The target was an archaeal DUF1922 domain-containing protein.

Target sequence: MYVVVSCQRCNNLLLGDTRHRTRACPHCGLRMVLRGRRVLAKTESSQDAVAMIQELKKRDAEES

Starting nanobody, numbered sequentially along the chain: QVQLQESGGGLVQAGGSLRLSCAASGYTISDGNNGWYRQAPGKEREFVAAIDDGGTPDYADSVKGRFTISRDNAKNTVYLQMNSLKPEDTAVYYCAARDLLSNGRAYWGQGTQVTVSS

The two are predicted to dock like this:
């Protein structure tokens, strides 16, 4: 399952794969445990996961 | 509409202290993650400190032991106590939030200047 979470340090959005216990933030490198983290969006489809995070990132960039 | 407003910046001598405040409106700070970030001229913005929705703090190695993040949920305000300031701490300091309860959006303040003279 693919999940969108936020990095607790740099506040950027990232995709995690719940088949893995941890994920390093691609922006700042902080390694985070995925279990128990607030999930902002989720999907089983890797194709949908890319569209999902792109939409959320667009919203971040457009909000003041 | 969400607004984050920083205050408390200024000019201080090395070894001195400042306390930054980030007053939030339109967003409840206990519903998300809140943090402080800084950017010096010609450098990328860097993480300073964060406090999660449960109140657990985290710090960059460069400020650990000198800076303390806190929040007052009744005043809807996040603080950064900065002690033992160094010239390397000179930057514009921004507060930021991620609303984890409703829409997952991020919010940023406009920044406050901190200048540490040697």
């Amino acid at each position: 399952m693919y999940v969108v979470v936020s990095c607790q340090r740099c506040n950027n959005l990232l995709l995690g794969d719940t088949r893995h216990r941890t994920r390093a933030c691609p922006h700042c490198g902080l390694r985070m445990v995925l279990r128990g983290r607030r999930v902002l969006a989720k999907t089983e489809s890797s194709q949908d996961a890319v569209a999902m995070i792109q939409e959320l990132k667009k919203r971040d960039a457009e909000e003041s | 509409q969400v607004q984050l407003q920083e205050s408390g910046g200024g000019l201080v001598q090395a070894g001195g202290s400042l306390r930054l405040s980030c007053a939030a409106s339109g967003y409840t700070i206990s519903d998300g993650n809140n943090g402080w970030y800084r950017q010096a001229p010609g450098k990328e913005r860097e993480f300073v400190a964060a406090i999660d929705d449960g109140g657990t703090p985290d710090y960059a190695d460069s400020v650990k032991g000198r800076f303390t993040i806190s929040r007052d949920n009744a005043k809807n305000t996040v603080y950064l106590q900065m002690n033992s300031l160094k010239p390397e701490d000179t930057a514009v300091y921004y507060c930021a939030a991620r609303d984890l309860l409703s829409n997952g959006r991020a919010y940023w303040g406009q920044g406050t200047q901190v200048t540490v003279s040697s």

All structures and binding outcomes here were computed rather than measured.

## Trial 1: position 98

With R to Y at position 98 in the binder's CDR3, predicted affinity came out far behind the reference, meaning the best design so far, here the starting nanobody. R98 had lain against target S6 and L13, hydrogen-bonded to N11 and formed a salt bridge with D60. The variant could not be placed reliably. Tyrosine probably could not replace arginine's combination of reach, hydrogen bonding and positive charge.

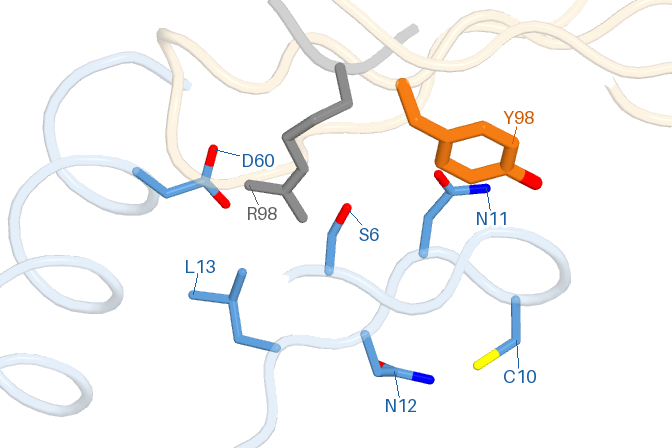
R to Y at position 98, with the old side chain gray, the new one orange, and target residues including S6, N11, L13 and D60 blue. These views use one predicted model apiece and draw its polar contacts as dashes; the text goes by what most predictions agree on, which may be fewer bonds.

## Trial 2: positions 97 and 100

For A to Y at position 97 with L to I at position 100, predicted affinity declined. In CDR3, A97 had grazed target N11, and L100 had rested against target R38. No dependable complex emerged, so crowding by tyrosine and a poorer fit of β-branched isoleucine both remained possible.

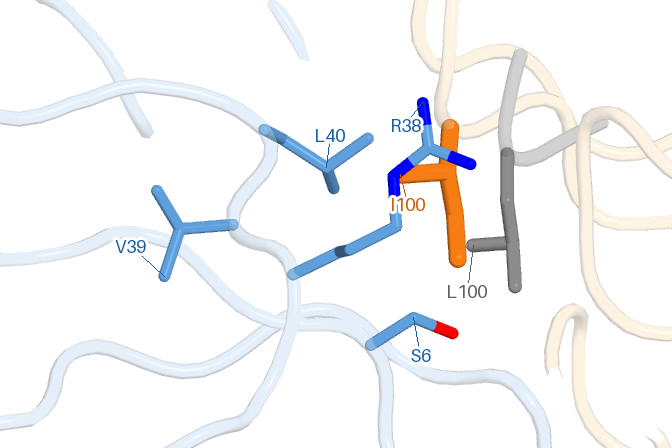
L to I at position 100, with target S6, R38, V39 and L40.

## Trial 3: position 58

Against the reference, D to F at position 58 ranked about equally for predicted binding. This CDR2 residue exchanged a salt bridge with target R9 for packing against target Q8. Binder D52 gained a hydrogen bond to Q8, while binder Y59 lost its backbone bond to R9 and binder R105 its packing against target E63. Gains and losses apparently balanced, and the edit was not kept.

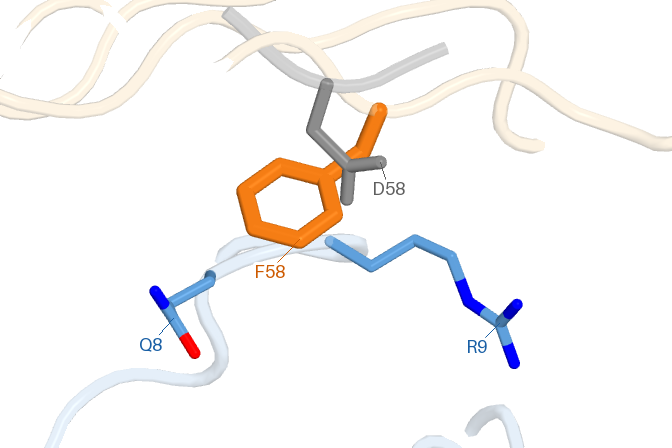
D to F at position 58, with target Q8 and R9.

## Trial 4: position 105

R to W at position 105 was predicted to leave the nanobody binding far less tightly. This CDR3 arginine had lain along the target helix at R59 and E63, pairing with the glutamate despite R59's like charge. The variant had no trustworthy placement, perhaps because a rigid indole could not follow the helix as a flexible chain had.

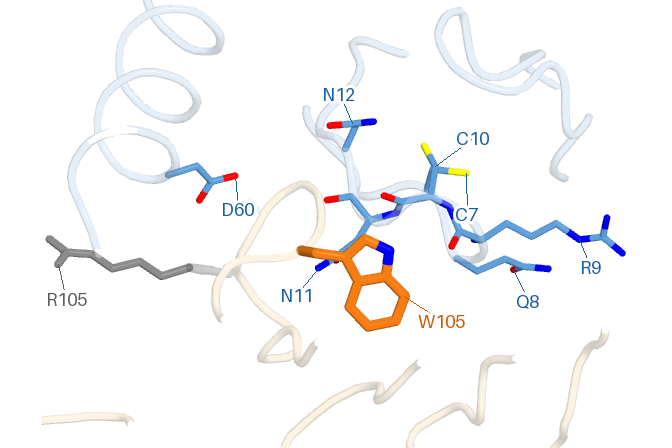
R to W at position 105, laid onto the reference pose, with target residues including N11, N12 and D60.

## Trial 5: positions 58 and 104

With D to T at position 58 and G to S at position 104, computed affinity fell behind the reference. Threonine removed the charge that had paired with target R9, and serine added a side chain where CDR3 had skimmed target L40. The modelled complex was too uncertain to show which mattered.

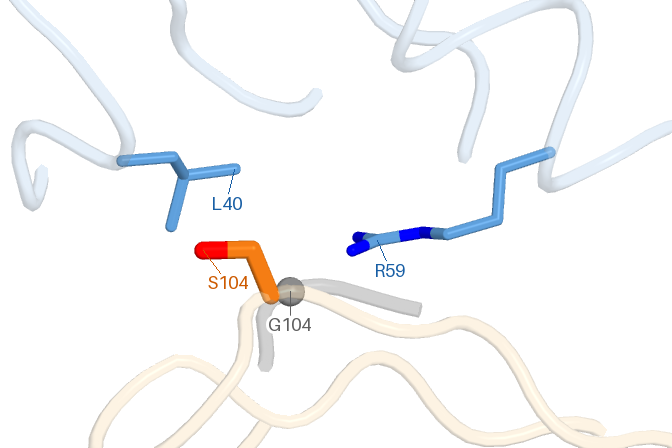
G to S at position 104, with target L40 and R59.

## Trial 6: positions 59 and 104

For Y to L at position 59 with G to S at position 104, predicted affinity dropped. Binder S104 settled against target L40, but L59 in CDR2 lacked the backbone hydrogen bond that tyrosine had made to target R9. Leucine has the same backbone groups, so I suspected a small shift of the chain, though either edit could have carried the cost.

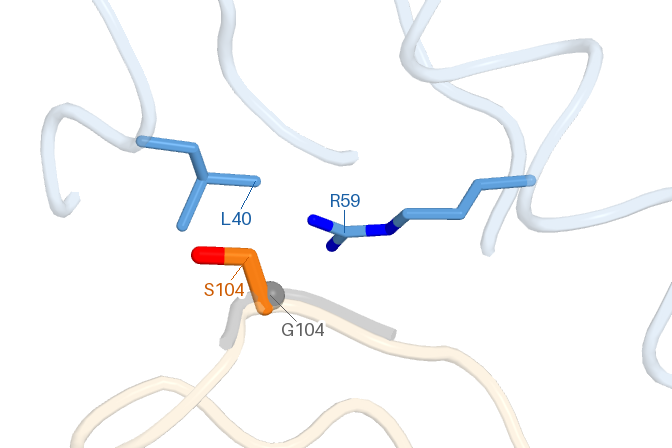
G to S at position 104, beside target L40 and R59.

## Trial 7: positions 59 and 104 again

Y to F at position 59 with G to S at position 104 ranked below the reference for predicted binding. Binder F59 made no lasting contact, and S104 only brushed target L40, L56 and D60. Binder L100 gained packing against L40, but R98 lost a hydrogen bond to target N11. Keeping the aromatic ring was not enough, and the recurring serine looked suspect, although it was never tested alone.

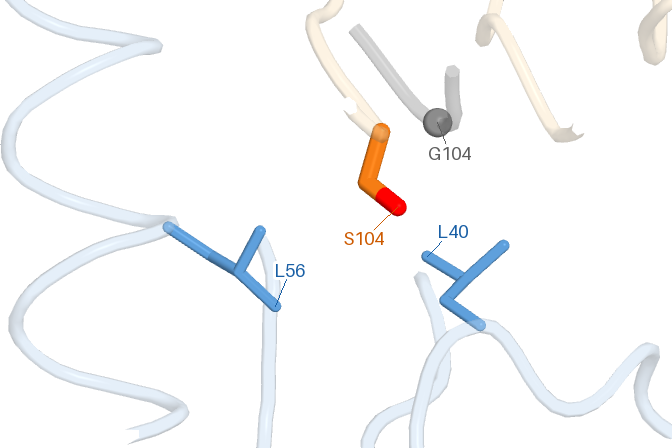
G to S at position 104, with target L40 and L56.

## Trial 8: positions 58, 104 and 107

Together, D to G at position 58, G to I at position 104 and Y to F at position 107 were predicted to weaken binding greatly. The variant, which could not be positioned with confidence, lacked the acid for target R9 and added bulk near target L40. Binder Y107 had made no consistent contact, so the other edits seemed likelier causes.

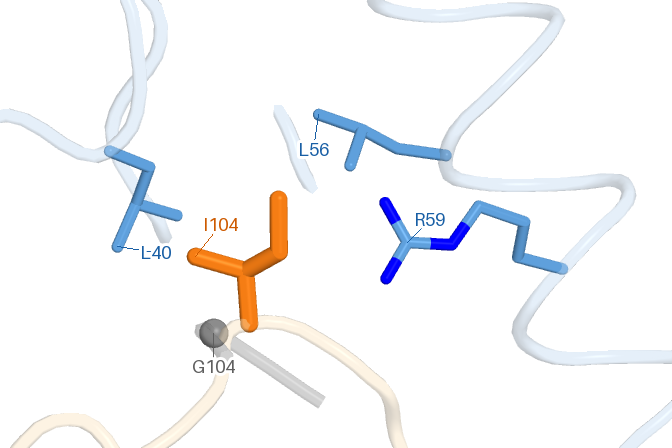
G to I at position 104, with target L40, L56 and R59.

## Trial 9: positions 57, 101 and 102

With P to I at position 57, L to R at position 101 and S to T at position 102, predicted affinity came out about even. Binder positions 57 and 102 had no persistent contact before or after, and 101 still only grazed target R38. Their peripheral location probably explained the tolerance. The reference stayed unchanged.

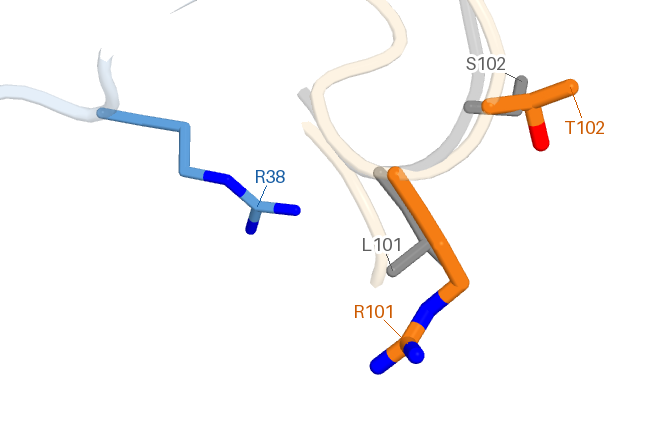
L to R at position 101 and S to T at position 102, with target R38.

## Trial 10: positions 59 and 105

For Y to D at position 59 with R to Y at position 105, computed affinity declined sharply. The original residues had held target R9 through the binder's backbone and target R59 and E63 through the arginine. No reliable arrangement emerged. As in trial 4, an aromatic at 105 may have fitted poorly, though the new aspartate could have contributed.

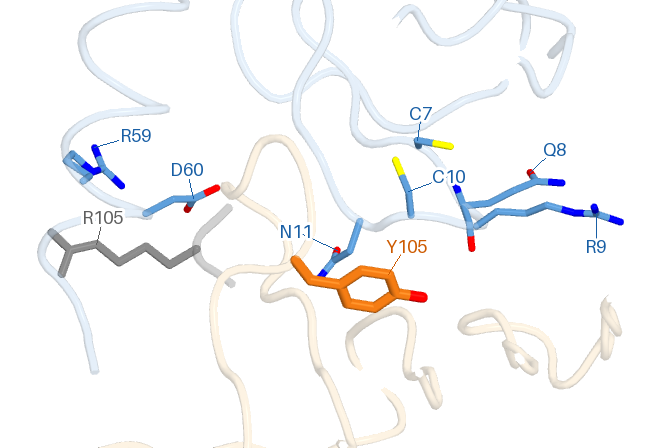
R to Y at position 105, laid onto the reference pose, with target residues including N11, R59 and D60.

## Trial 11: positions 53, 58 and 106

The variant with D to Y at position 53, D to Y at position 58 and A to N at position 106 ranked lower for predicted binding. The CDR2 aspartates had paired with target R38 and R9, while A106 had lightly met target N11 and D60. Removing both acids opposite these basic loops was a plausible cost, but the new geometry was uncertain.

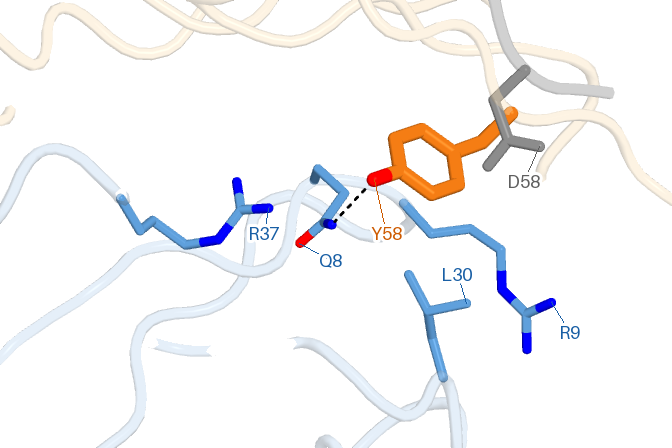
D to Y at position 58, with target Q8, R9, L30 and R37.

## Trial 12: positions 101 and 106

L to V at position 101 with A to L at position 106 was predicted to tighten binding. Valine remained marginal at target R38, whereas leucine fitted against target N11 and D60, which alanine had scarcely reached. Binder Y59 lost its bond to target R9, and R98 a bond to N11. Better filling at 106 seemed the likelier explanation, though it was not isolated. Both edits entered the reference.

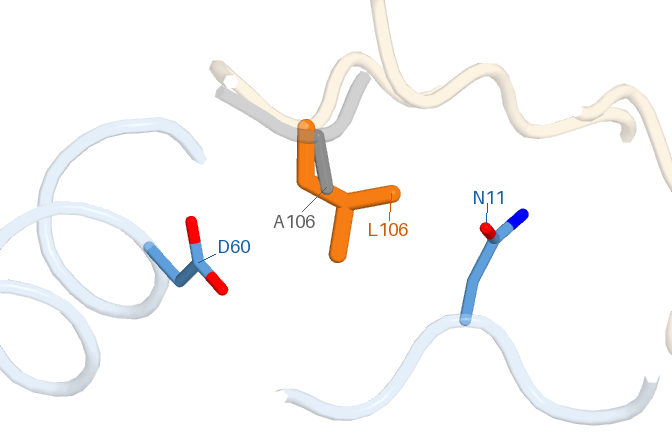
A to L at position 106, with target N11 and D60.

## Trial 13: positions 103 and 106

With N to V at position 103 and L to F at position 106, predicted affinity trailed the new reference. V103 kept the backbone bond to target R59 and added packing against target L40, and CDR2 gained polar contacts with target Q8, R9 and R37. However, F106 held target N11 without D60, and binder R98 lost its packing against target S6. The ring may have suited that space less well than leucine.

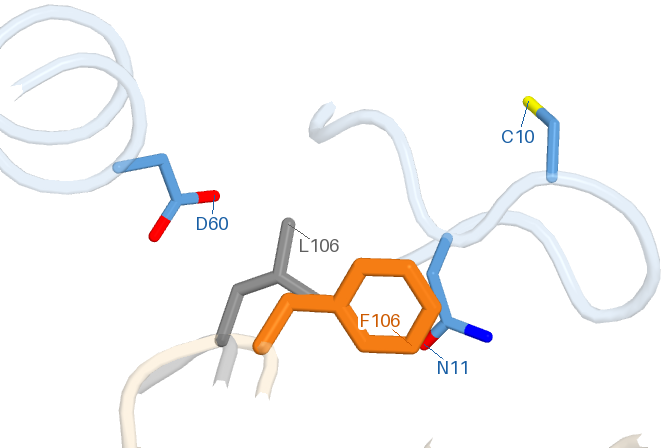
L to F at position 106, with target C10, N11 and D60.

## Trial 14: positions 33, 53 and 104

For N to S at position 33, D to T at position 53 and G to Q at position 104, modelled affinity declined. In CDR1, serine gave up asparagine's contacts with target Q8 and N11, while T53 lost the salt bridge to target R38. Q104 traded a backbone bond to target R59 for a bond to L40's backbone and packing against L40 and L56. Among other shifts, binder R98 loosened from target N11 and L13. The new contacts apparently did not repay these losses.

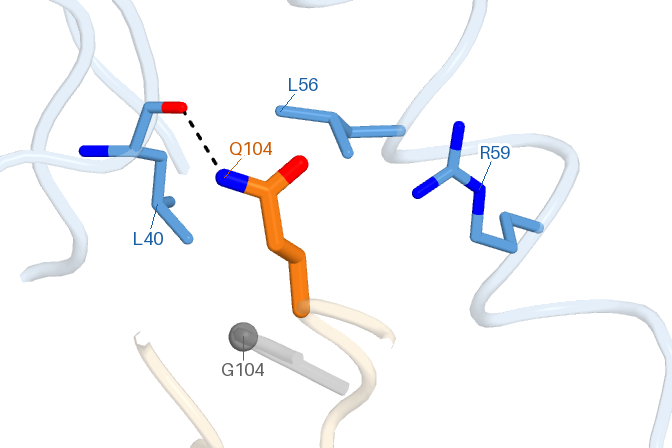
G to Q at position 104, with target L40, L56 and R59.

## Trial 15: position 103

N to T at position 103 ranked above the reference for predicted binding. Threonine lost the backbone bond to target R59 and only skimmed L56 and R59, so its own contacts did not explain the gain. CDR3 may have reseated: binder L100 now met target L40, and the backbones of binder L106 and Y59 bonded to target D60 and R9, respectively. Binder R105 lost its salt bridge with target E63 but escaped R59's like charge. The edit was carried forward.

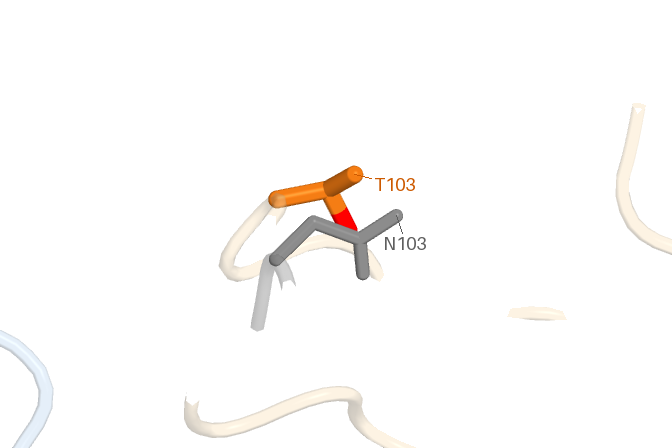
N to T at position 103, with no target residue near enough to draw.

## Trial 16: positions 98, 103 and 105

R to Q at position 98, T to V at position 103 and R to V at position 105 left the nanobody binding far less tightly in the prediction. R98 had engaged target S6, N11, L13 and D60, R105 had bonded to target R59's backbone, and T103 had made only glancing contact. No credible complex was found. Losing both arginines was the likeliest cause, given trials 1 and 4.

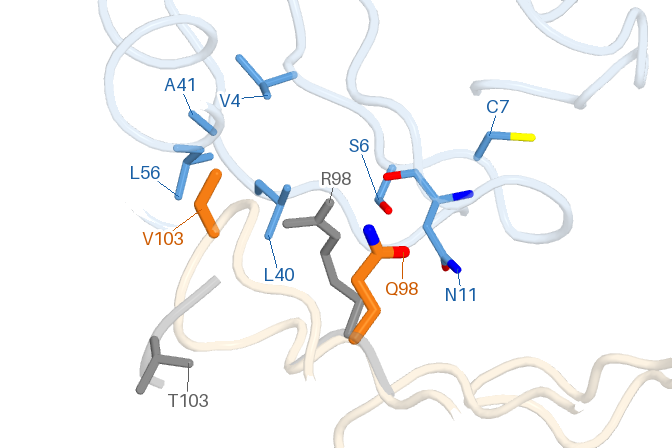
R to Q at position 98 and T to V at position 103, laid onto the reference pose, with target residues including S6, N11, L40 and L56.

## Trial 17: positions 100 and 106

With L to G at position 100 and L to M at position 106, computed affinity came out far behind the reference. Methionine preserved the contacts with target N11 and D60, but glycine could not reproduce leucine's packing against target R38 and L40. Lost nonpolar surface and a floppier loop probably outweighed new hydrogen bonds from binder N33 and T56 to target Q8.

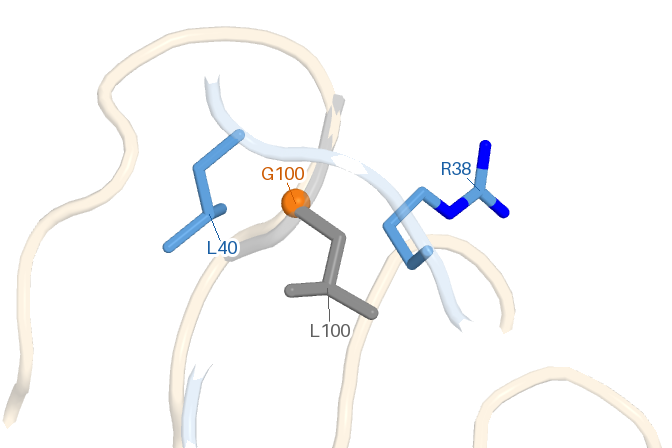
L to G at position 100, with target R38 and L40.

## Trial 18: position 31

For D to N at position 31, predicted affinity held about steady. Both CDR1 side chains merely brushed target R38, suggesting that a charge so loosely engaged contributed little. The edit was not kept.

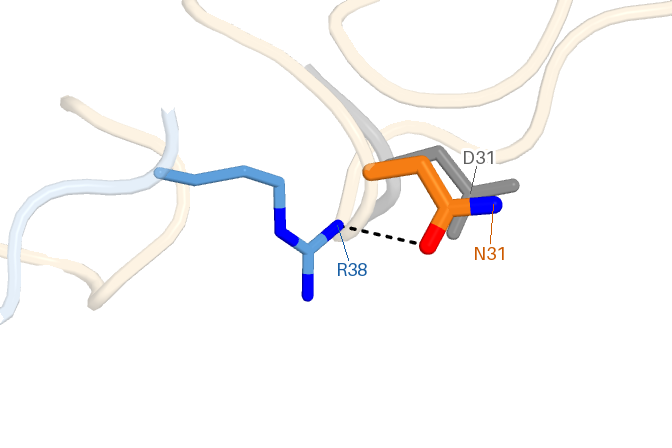
D to N at position 31, with target R38.

## Trial 19: positions 56, 57 and 58

The variant with T to I at position 56, P to I at position 57 and D to F at position 58 ranked higher for predicted binding. T56 had grazed target Q8, and neither isoleucine made lasting contact. F58 replaced the salt bridge to target R9 with packing across target Q8, R9 and L30. Binder N33, Y37 and A50 gained contacts with target N11, C10 and R9, respectively, while binder Y37, Y59 and L100 lost contacts with target N11, R9 and L40.

Phenylalanine alone had been neutral in trial 3, so the isoleucines or the intervening CDR3 edits may have helped seat the ring. All three edits were kept.

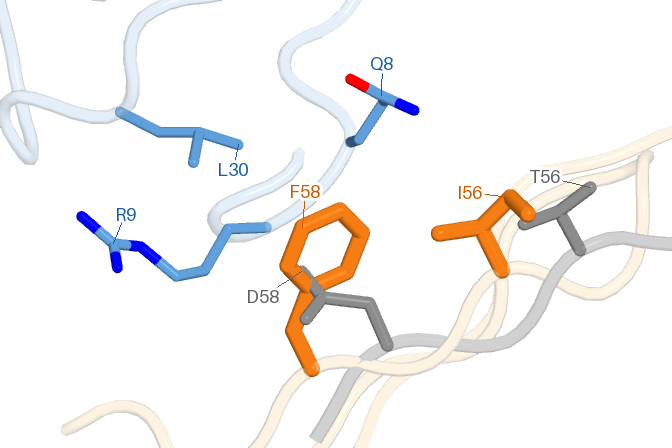
D to F at position 58 and T to I at position 56, with target Q8, R9 and L30.

## The resulting design

The best design came from trial 19 and carried I56, I57, F58, V101, T103 and L106. Its predicted binding was far better than the starting nanobody's, and its interface was modelled with confidence.

Final sequence: QVQLQESGGGLVQAGGSLRLSCAASGYTISDGNNGWYRQAPGKEREFVAAIDDGGIIFYADSVKGRFTISRDNAKNTVYLQMNSLKPEDTAVYYCAARDLVSTGRLYWGQGTQVTVSS

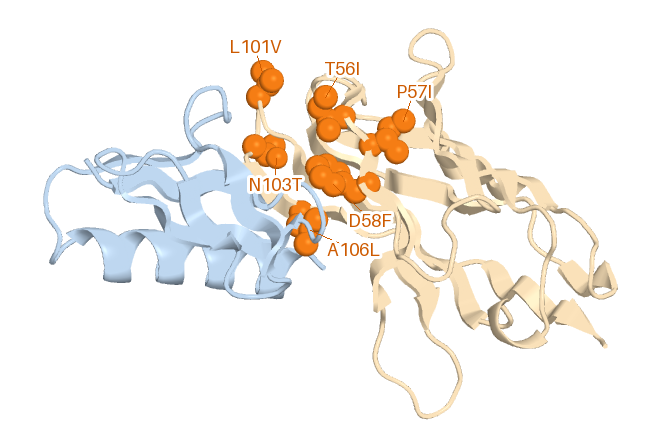
The whole final complex, with the target pale blue, the binder pale orange and side chains that differ from the start as orange spheres.

## What this target wanted

The predictions favored arginine at binder positions 98 and 105, the first spanning target S6, N11, L13 and D60, and the second lying along the helix at R59 and E63. Around them, they favored leucine at 100 against target R38, leucine at 106 against target N11 and D60, threonine at 103 and, less certainly, glycine at 104.

The target's Q8 to N11 segment was held by binder N33, Y37, F47, A50, D52 and F58, combining hydrogen bonds with aromatic packing, although F58 was part of a gain only alongside other edits. The binder's acids at 52 and 53 complemented target R37 and R38. Binder positions 31, 57, 101 and 102 tolerated the substitutions tried.

The predictions argued most clearly against replacing either CDR3 arginine. Combined edits also cautioned against glycine at 100, phenylalanine at 106, a side chain at 104, and giving up N33, D53 or Y59, even when new contacts appeared elsewhere.